# Substitutions in a minibinder against a bacterial STAS/SEC14 domain-containing protein

The starting design is a 63-residue minibinder that lays two helices against a bacterial STAS/SEC14 domain-containing protein. All structures and outcomes described here are computed, not measured.

Target: MMKEELVRIDKSKNRIYLYLEGFMDVDRARKLHDAYKEAISQCTPGFTVVTFAEDYKPGTPEVQELLRKMAKMAEHAGCRKVARVVGKTPLGGMQINRIVKSQATYPSRHFATAEEADAYLDSGEDE

Starting design: MSEQDREDLALIRKLERYNRETFRYWARDAGSLNSVELAEAFVEYAAEDIRDLAEYIEERRRQ

Backbone model:
Amino acid sequence: MMKEELVRIDKSKNRIYLYLEGFMDVDRARKLHDAYKEAISQCTPGFTVVTFAEDYKPGTPEVQELLRKMAKMAEHAGCRKVARVVGKTPLGGMQINRIVKSQATYPSRHFATAEEADAYLDSGEDE
Amino acid sequence: MSEQDREDLALIRKLERYNRETFRYWARDAGSLNSVELAEAFVEYAAEDIRDLAEYIEERRRQ
Repeated sequence: MMKEELVRIDKSKNRIYLYLEGFMDVDRARKLHDAYKEAISQCTPGFTVVTFAEDYKPGTPEVQELLRKMAKMAEHAGCRKVARVVGKTPLGGMQINRIVKSQATYPSRHFATAEEADAYLDSGEDE
Repeated sequence: MSEQDREDLALIRKLERYNRETFRYWARDAGSLNSVELAEAFVEYAAEDIRDLAEYIEERRRQ
């Protein structure tokens, strides 16, 4: 069975983990948006985000707009930077970046593994 | 053929499959879009995918 986890919080790190892998229909996108909003409310300004996007398959324009709203919401709430786990292929990361890049100014970087993403966010680097 | 060439061709073939699967999913979740609106949105999205992949390949080859 596919995992239905949408968002996870590690409060000790002030960090949110988003799960975007797989096909994103509008119902999942709405649930993800709402879960992210709730997760942000449990964090403080300066929080970081790990986004899991390996094999992400983009949804329709309506889904894309929800992702844009999520990026804007994170920026307004004080997101410091984002690390995207995209595996070894650039495809999912390219598509997500294209959707959200214009909506937020916080830095974002792509990594092959969650371990690398966490290490980047743990380092305190501003890039 | 170089290893970089093989990797780039594999990415291009993967993008082709990815776009076929994506359109099928869009067709199942079109929301309020009619078939013409859906097709137009997908054509623009797929064209951007090709552009982004080409730019990625160009940048890697400069390294």

From the binder's first helix, W26 lies against the target's G59, T60 and P61 and hydrogen-bonds to the backbone of P58 and G59. Binder E21 and Y25 meet target F23, with E21 also forming a salt bridge to K57. Binder L11, K14 and Y18 cover the target's T89–L91 stretch.

From the second helix, Y45 sits among target P58, Q64, Q95 and R98, while binder E48, D49 and D52 form salt bridges with R98. Each variant is built on and compared with the incumbent, the best design up to that point.

## 1. L53P

L53P is a predicted loss for binding. Binder L53 only grazes target L91 and M94, yet the variant cannot be placed reliably on the target. Proline lacks an amide hydrogen and probably distorts the second helix. The starting design remains the incumbent.

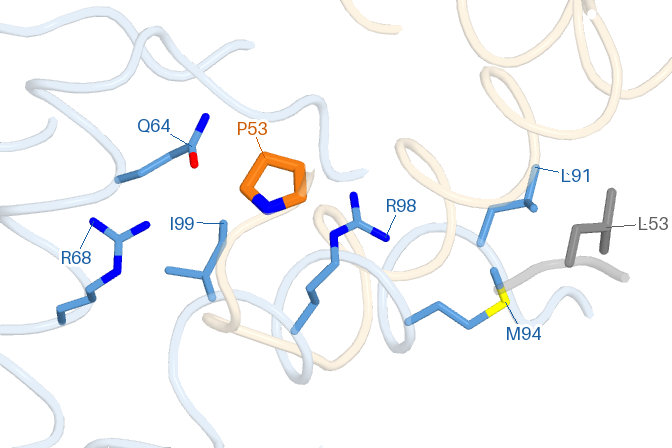
L53P laid onto the earlier design's pose near target L91, M94 and R98, with the old side chain gray, the new one orange and target residues blue. Each close-up shows one of several predicted models, with close polar atoms joined by dashes; the text goes by what most predictions agree on, which may be fewer bonds.

## 2. L15V and E48P

Under L15V and E48P, predicted affinity for the target goes down, and neither is kept. Binder L15, in the first helix, brushes target L91, whereas E48 pairs with R98. The variant has no dependable pose. Losing a charge and placing proline within a helix is the likelier cause, although the substitutions are not separated.

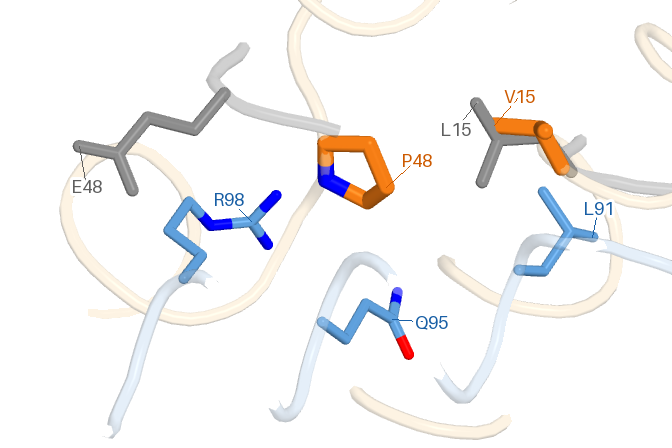
E48P and L15V laid onto the earlier design's pose, with target L91, Q95 and R98.

## 3. Y45F and E48D

With the incumbent as the baseline, Y45F with E48D raises predicted affinity. Binder F45 gives up the tyrosine hydroxyl but keeps target P58, Q64 and Q95, reaches I99, and hydrogen-bonds to R98 through its own backbone. The shorter D48 retains the R98 salt bridge. Elsewhere, binder Y18 and E21 stop packing against K57 and F23, respectively.

A nonpolar ring may suit the space between P58 and I99, but neither substitution can be credited alone. Both are carried forward.

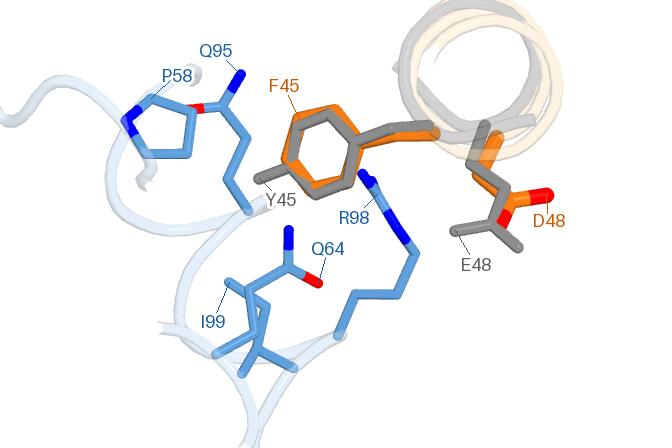
Y45F and E48D with target P58, Q64, Q95, R98 and I99.

## 4. D52W

With D52W, binding is expected to decrease sharply relative to the incumbent. Binder D52 belongs to the acidic group around target R98, and with tryptophan there, no convincing pose emerges. The lost salt bridge, the added bulk or both may be responsible. D52 stays.

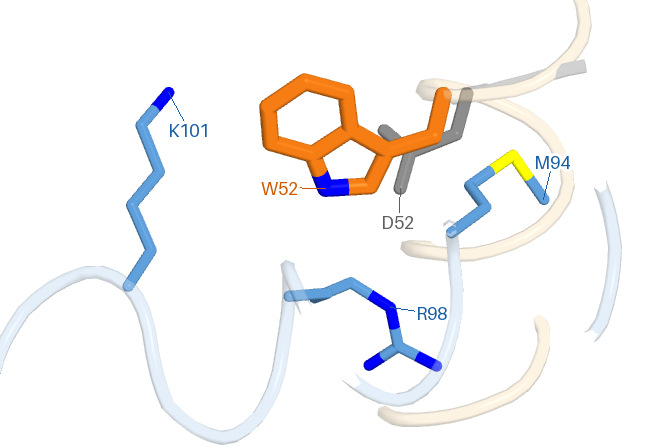
D52W with target M94, R98 and K101.

## 5. F45V

For F45V, the predicted direction of binding is essentially flat. Binder V45 retains only target P58, losing Q64, Q95, R98 and I99. Binder D49 trades Q95 for M94, and W26 loses its hydrogen bond to G59. The contacts do not explain why these losses cost so little, but the ring appears dispensable. The incumbent keeps F45.

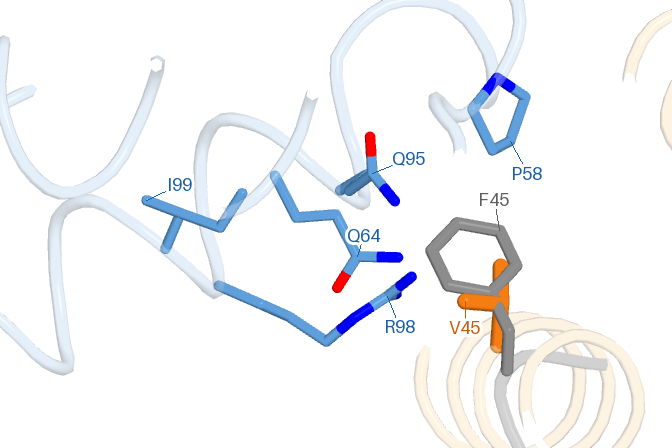
F45V with target P58, Q64, Q95, R98 and I99.

## 6. W26Y

W26Y yields a much looser predicted binder and is discarded. Binder W26 combines broad packing on the target's G59–P61 loop segment with hydrogen bonding to its backbone. The tyrosine variant finds no settled position on the target. Tyrosine is also aromatic and can donate a hydrogen bond, so the indole's particular size and geometry probably matter.

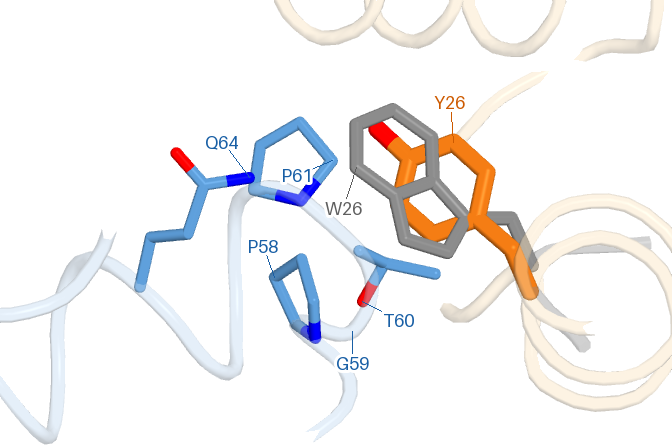
W26Y with target P58, G59, T60, P61 and Q64.

## 7. W26L

W26L is a large predicted loss for binding. Leucine is hydrophobic, but it has neither a flat ring nor a side-chain donor for the backbone of target P58 and G59, and the pose is again uncertain. Together, the two replacements suggest that binder W26 is an anchor, and it is retained.

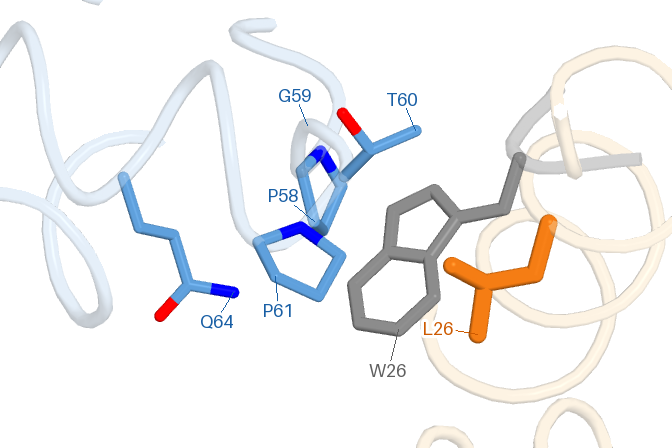
W26L with target P58, G59, T60, P61 and Q64.

## 8. A39L

Under A39L, predicted affinity goes up. Binder position 39, in the second helix, makes no lasting target contact as either residue, and the salt bridge from binder E21 to target K57 disappears. The contacts therefore do not account for the gain. Leucine might improve packing within the binder. A39L joins the incumbent.

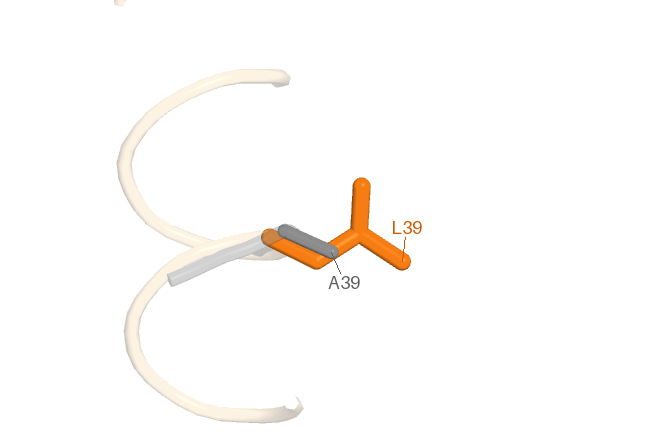
A39L, with no target residue close enough to be drawn.

## 9. E21S

Measured against the incumbent in the model, E21S lowers predicted affinity. Binder position 21 only skims target K57 before and after, so no clear contact is lost. Glutamate may still attract the lysine at a distance, and it favors a helix more than serine does. E21 is kept.

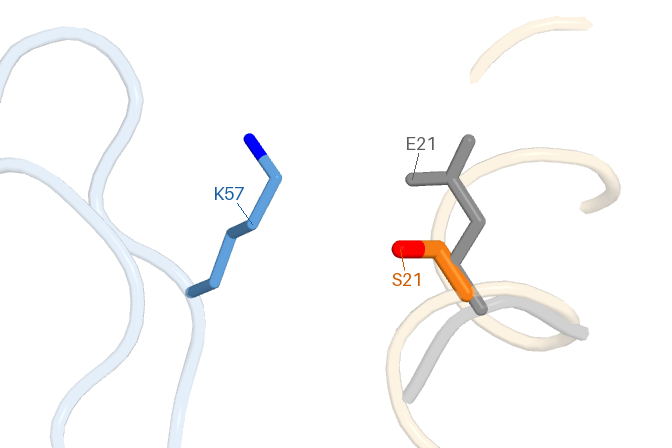
E21S with target K57.

## 10. D48P

With D48P, binding is expected to fall far below that of the incumbent. Binder D48 packs against target R98 and forms a salt bridge with it, while the proline variant has no trustworthy pose. As with E48P, the change removes an acid and probably disrupts the helix facing R98. D48 stays.

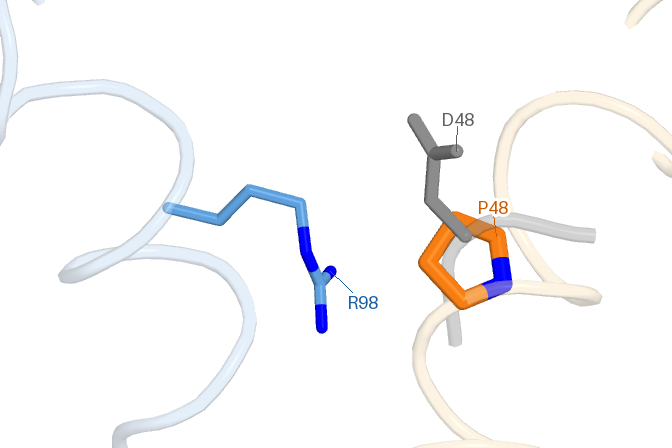
D48P with target R98.

## 11. D49T

For D49T, the predicted change in binding is negligible. Binder T49 replaces the salt bridge to target R98 with a hydrogen bond and loses Q95. Elsewhere, binder Y18 and T22 gain contact with P58 and Y18 bonds to the L91 backbone, while K14 leaves L91 and D29 leaves D25 and V26.

These shifts may offset one another, and the neighboring acids may make this charge less necessary. The incumbent retains D49.

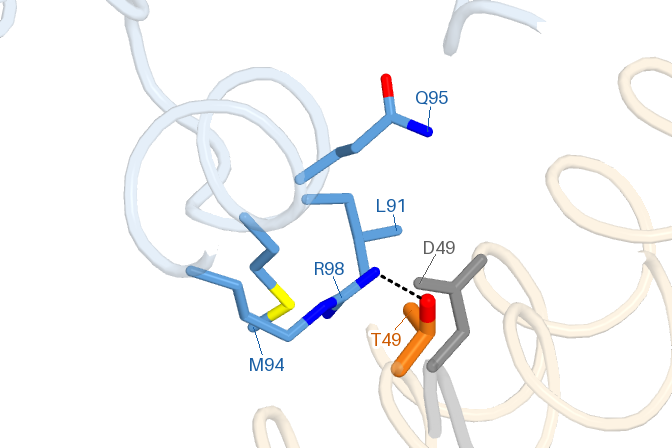
D49T with target L91, M94, Q95 and R98.

## 12. L15Q and D49F

L15Q with D49F yields a far looser predicted binder, and the pair is dropped. Binder L15 lies at the edge of target L91, while D49 bonds to Q95 and R98. No reliable complex is obtained. Unlike threonine, phenylalanine is bulky and cannot hydrogen-bond through its side chain, but the polar Q15 could also contribute.

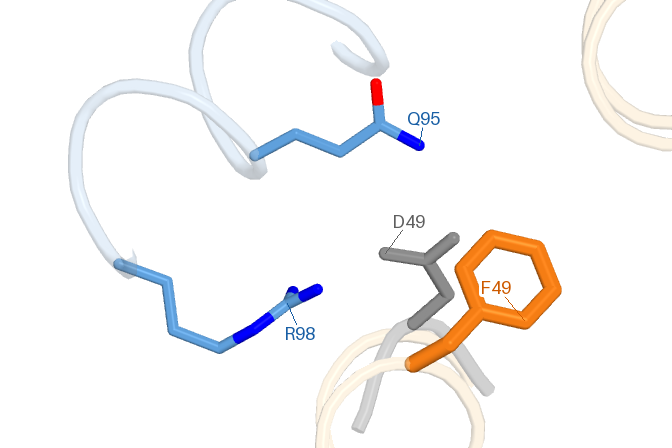
D49F laid onto the earlier design's pose, with target Q95 and R98.

## 13. Y18D

Y18D is a predicted gain for binding. Binder Y18 rests on target L91, which D18 scarcely reaches. However, binder E21 recovers both its F23 packing and its K57 salt bridge, and K14 gains T89, although D29 loses V26. The smaller residue may let the first helix settle differently, and its negative charge may suit nearby K57. Y18D is carried forward.

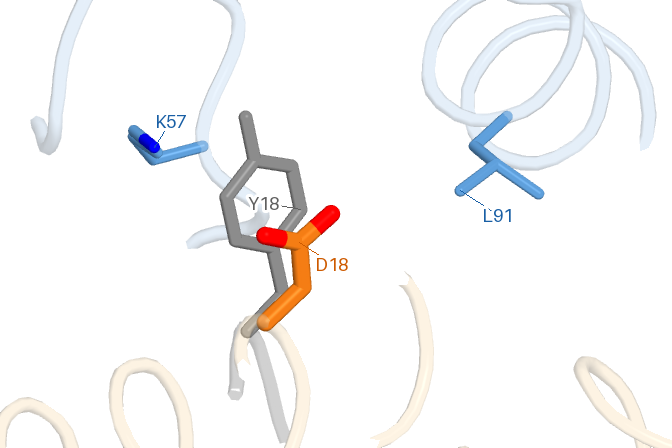
Y18D with target K57 and L91.

## 14. D18Q and N19L

Under D18Q and N19L, predicted affinity drops steeply. Binder Q18 gains a hydrogen bond to target Q95, and position 19 stays clear of the target. Binder L15 gains L91, but L53 loses it and F45 loses I99. Binder R51 also moves away from the like-charged R98.

Loss of the acid or poorer packing of the second helix could outweigh the new bond, although neither substitution is isolated. The incumbent is unchanged.

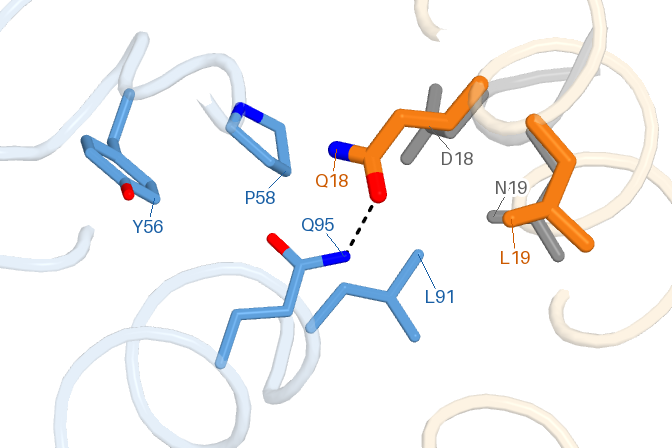
D18Q and N19L with target Y56, P58, L91 and Q95.

## 15. K14Y and E21A

Relative to the incumbent, K14Y with E21A greatly lowers predicted affinity. Binder Y14 preserves the contacts with target T89 and L91, but A21 loses both F23 and K57. Binder D18 takes over the K57 salt bridge and joins L15 on L91, while L53 leaves L91 and R51 leaves R98.

The result agrees with E21S in suggesting a role for glutamate, though K14Y may share responsibility. Neither is kept.

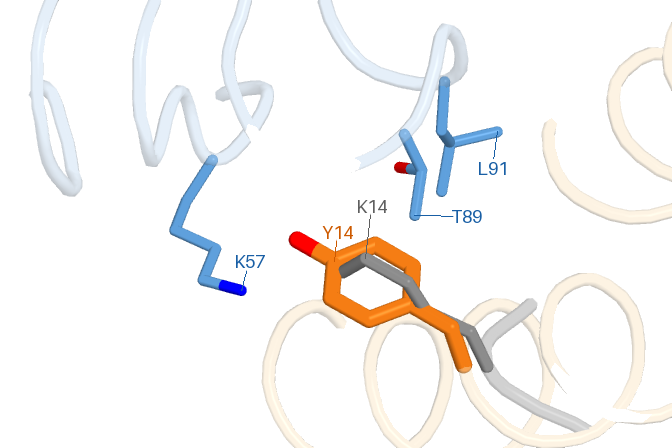
K14Y with target K57, T89 and L91.

## 16. E55D

With E55D, binding is expected to stay about level with the incumbent. Binder position 55, in the second helix, has no persistent target contact in either form. Shortening the side chain while preserving its charge plausibly leaves the interface undisturbed. E55 remains.

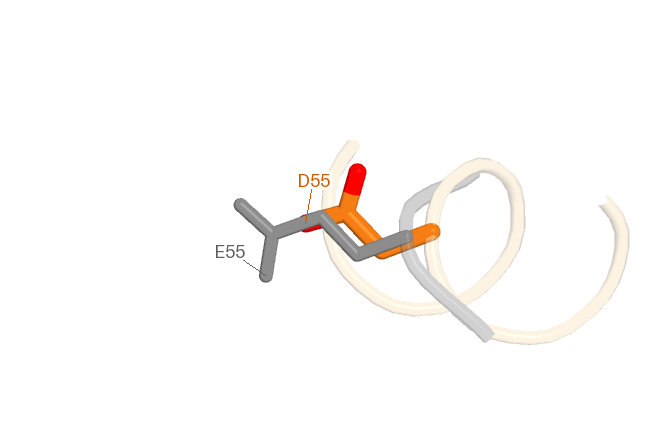
E55D, with no target residue near enough to be drawn.

## 17. K14N and Y56W

For K14N with Y56W, the predicted direction of binding is downward. Binder W56 covers target P90 and M94 as tyrosine does, whereas the short N14 loses T89 and L91. Binder D18 and D49 now meet L91, L53 leaves it, and R51 moves away from R98.

Trading nonpolar cover of L91 for acidic neighbors may be unfavorable, but the two substitutions cannot be judged separately. Neither is adopted.

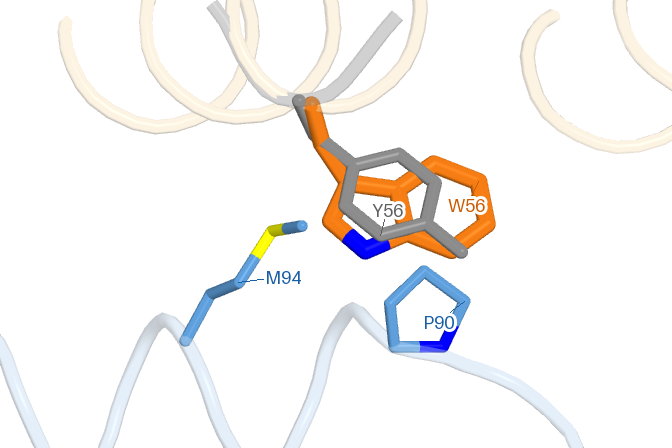
Y56W with target P90 and M94.

## The final design and what the target favors

The best design carries Y18D, A39L, Y45F and E48D. It is predicted to bind far better than the starting design, and its interface is modelled with confidence.

Final design: MSEQDREDLALIRKLERDNRETFRYWARDAGSLNSVELLEAFVEFAADDIRDLAEYIEERRRQ

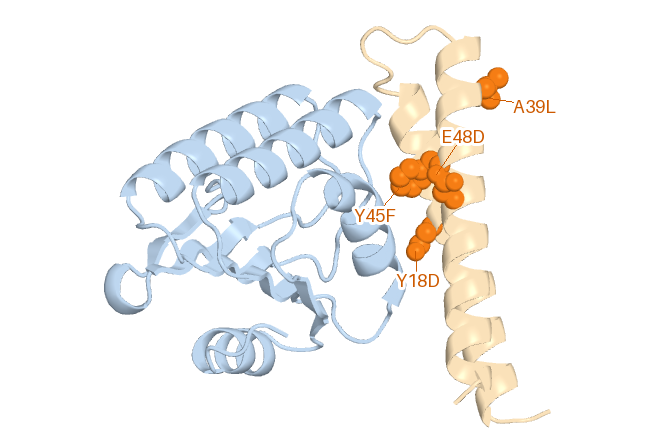
The final complex, with the target pale blue, the binder pale orange and the side chains that differ from the start as orange spheres.

The predictions favor tryptophan at binder position 26, where it packs on the target's G59–P61 segment and bonds to the backbone. They also favor acids around target R98, particularly at binder positions 48 and 52, while position 49 tolerates threonine. Binder position 45 accepts phenylalanine or valine against target P58.

Along the binder's first helix, the preferred residues are glutamate at 21, facing target F23 and K57, and aspartate rather than tyrosine at 18. Lysine at 14 covers target T89 and L91, though it is only ever changed in pairs. Binder L11, L53 and Y56 provide packing around target P90, L91 and M94. Leucine at binder position 39 helps without touching the target.

The predictions argue against proline within the second helix, bulky aromatics in place of the acids facing R98, and smaller replacements for W26 or E21.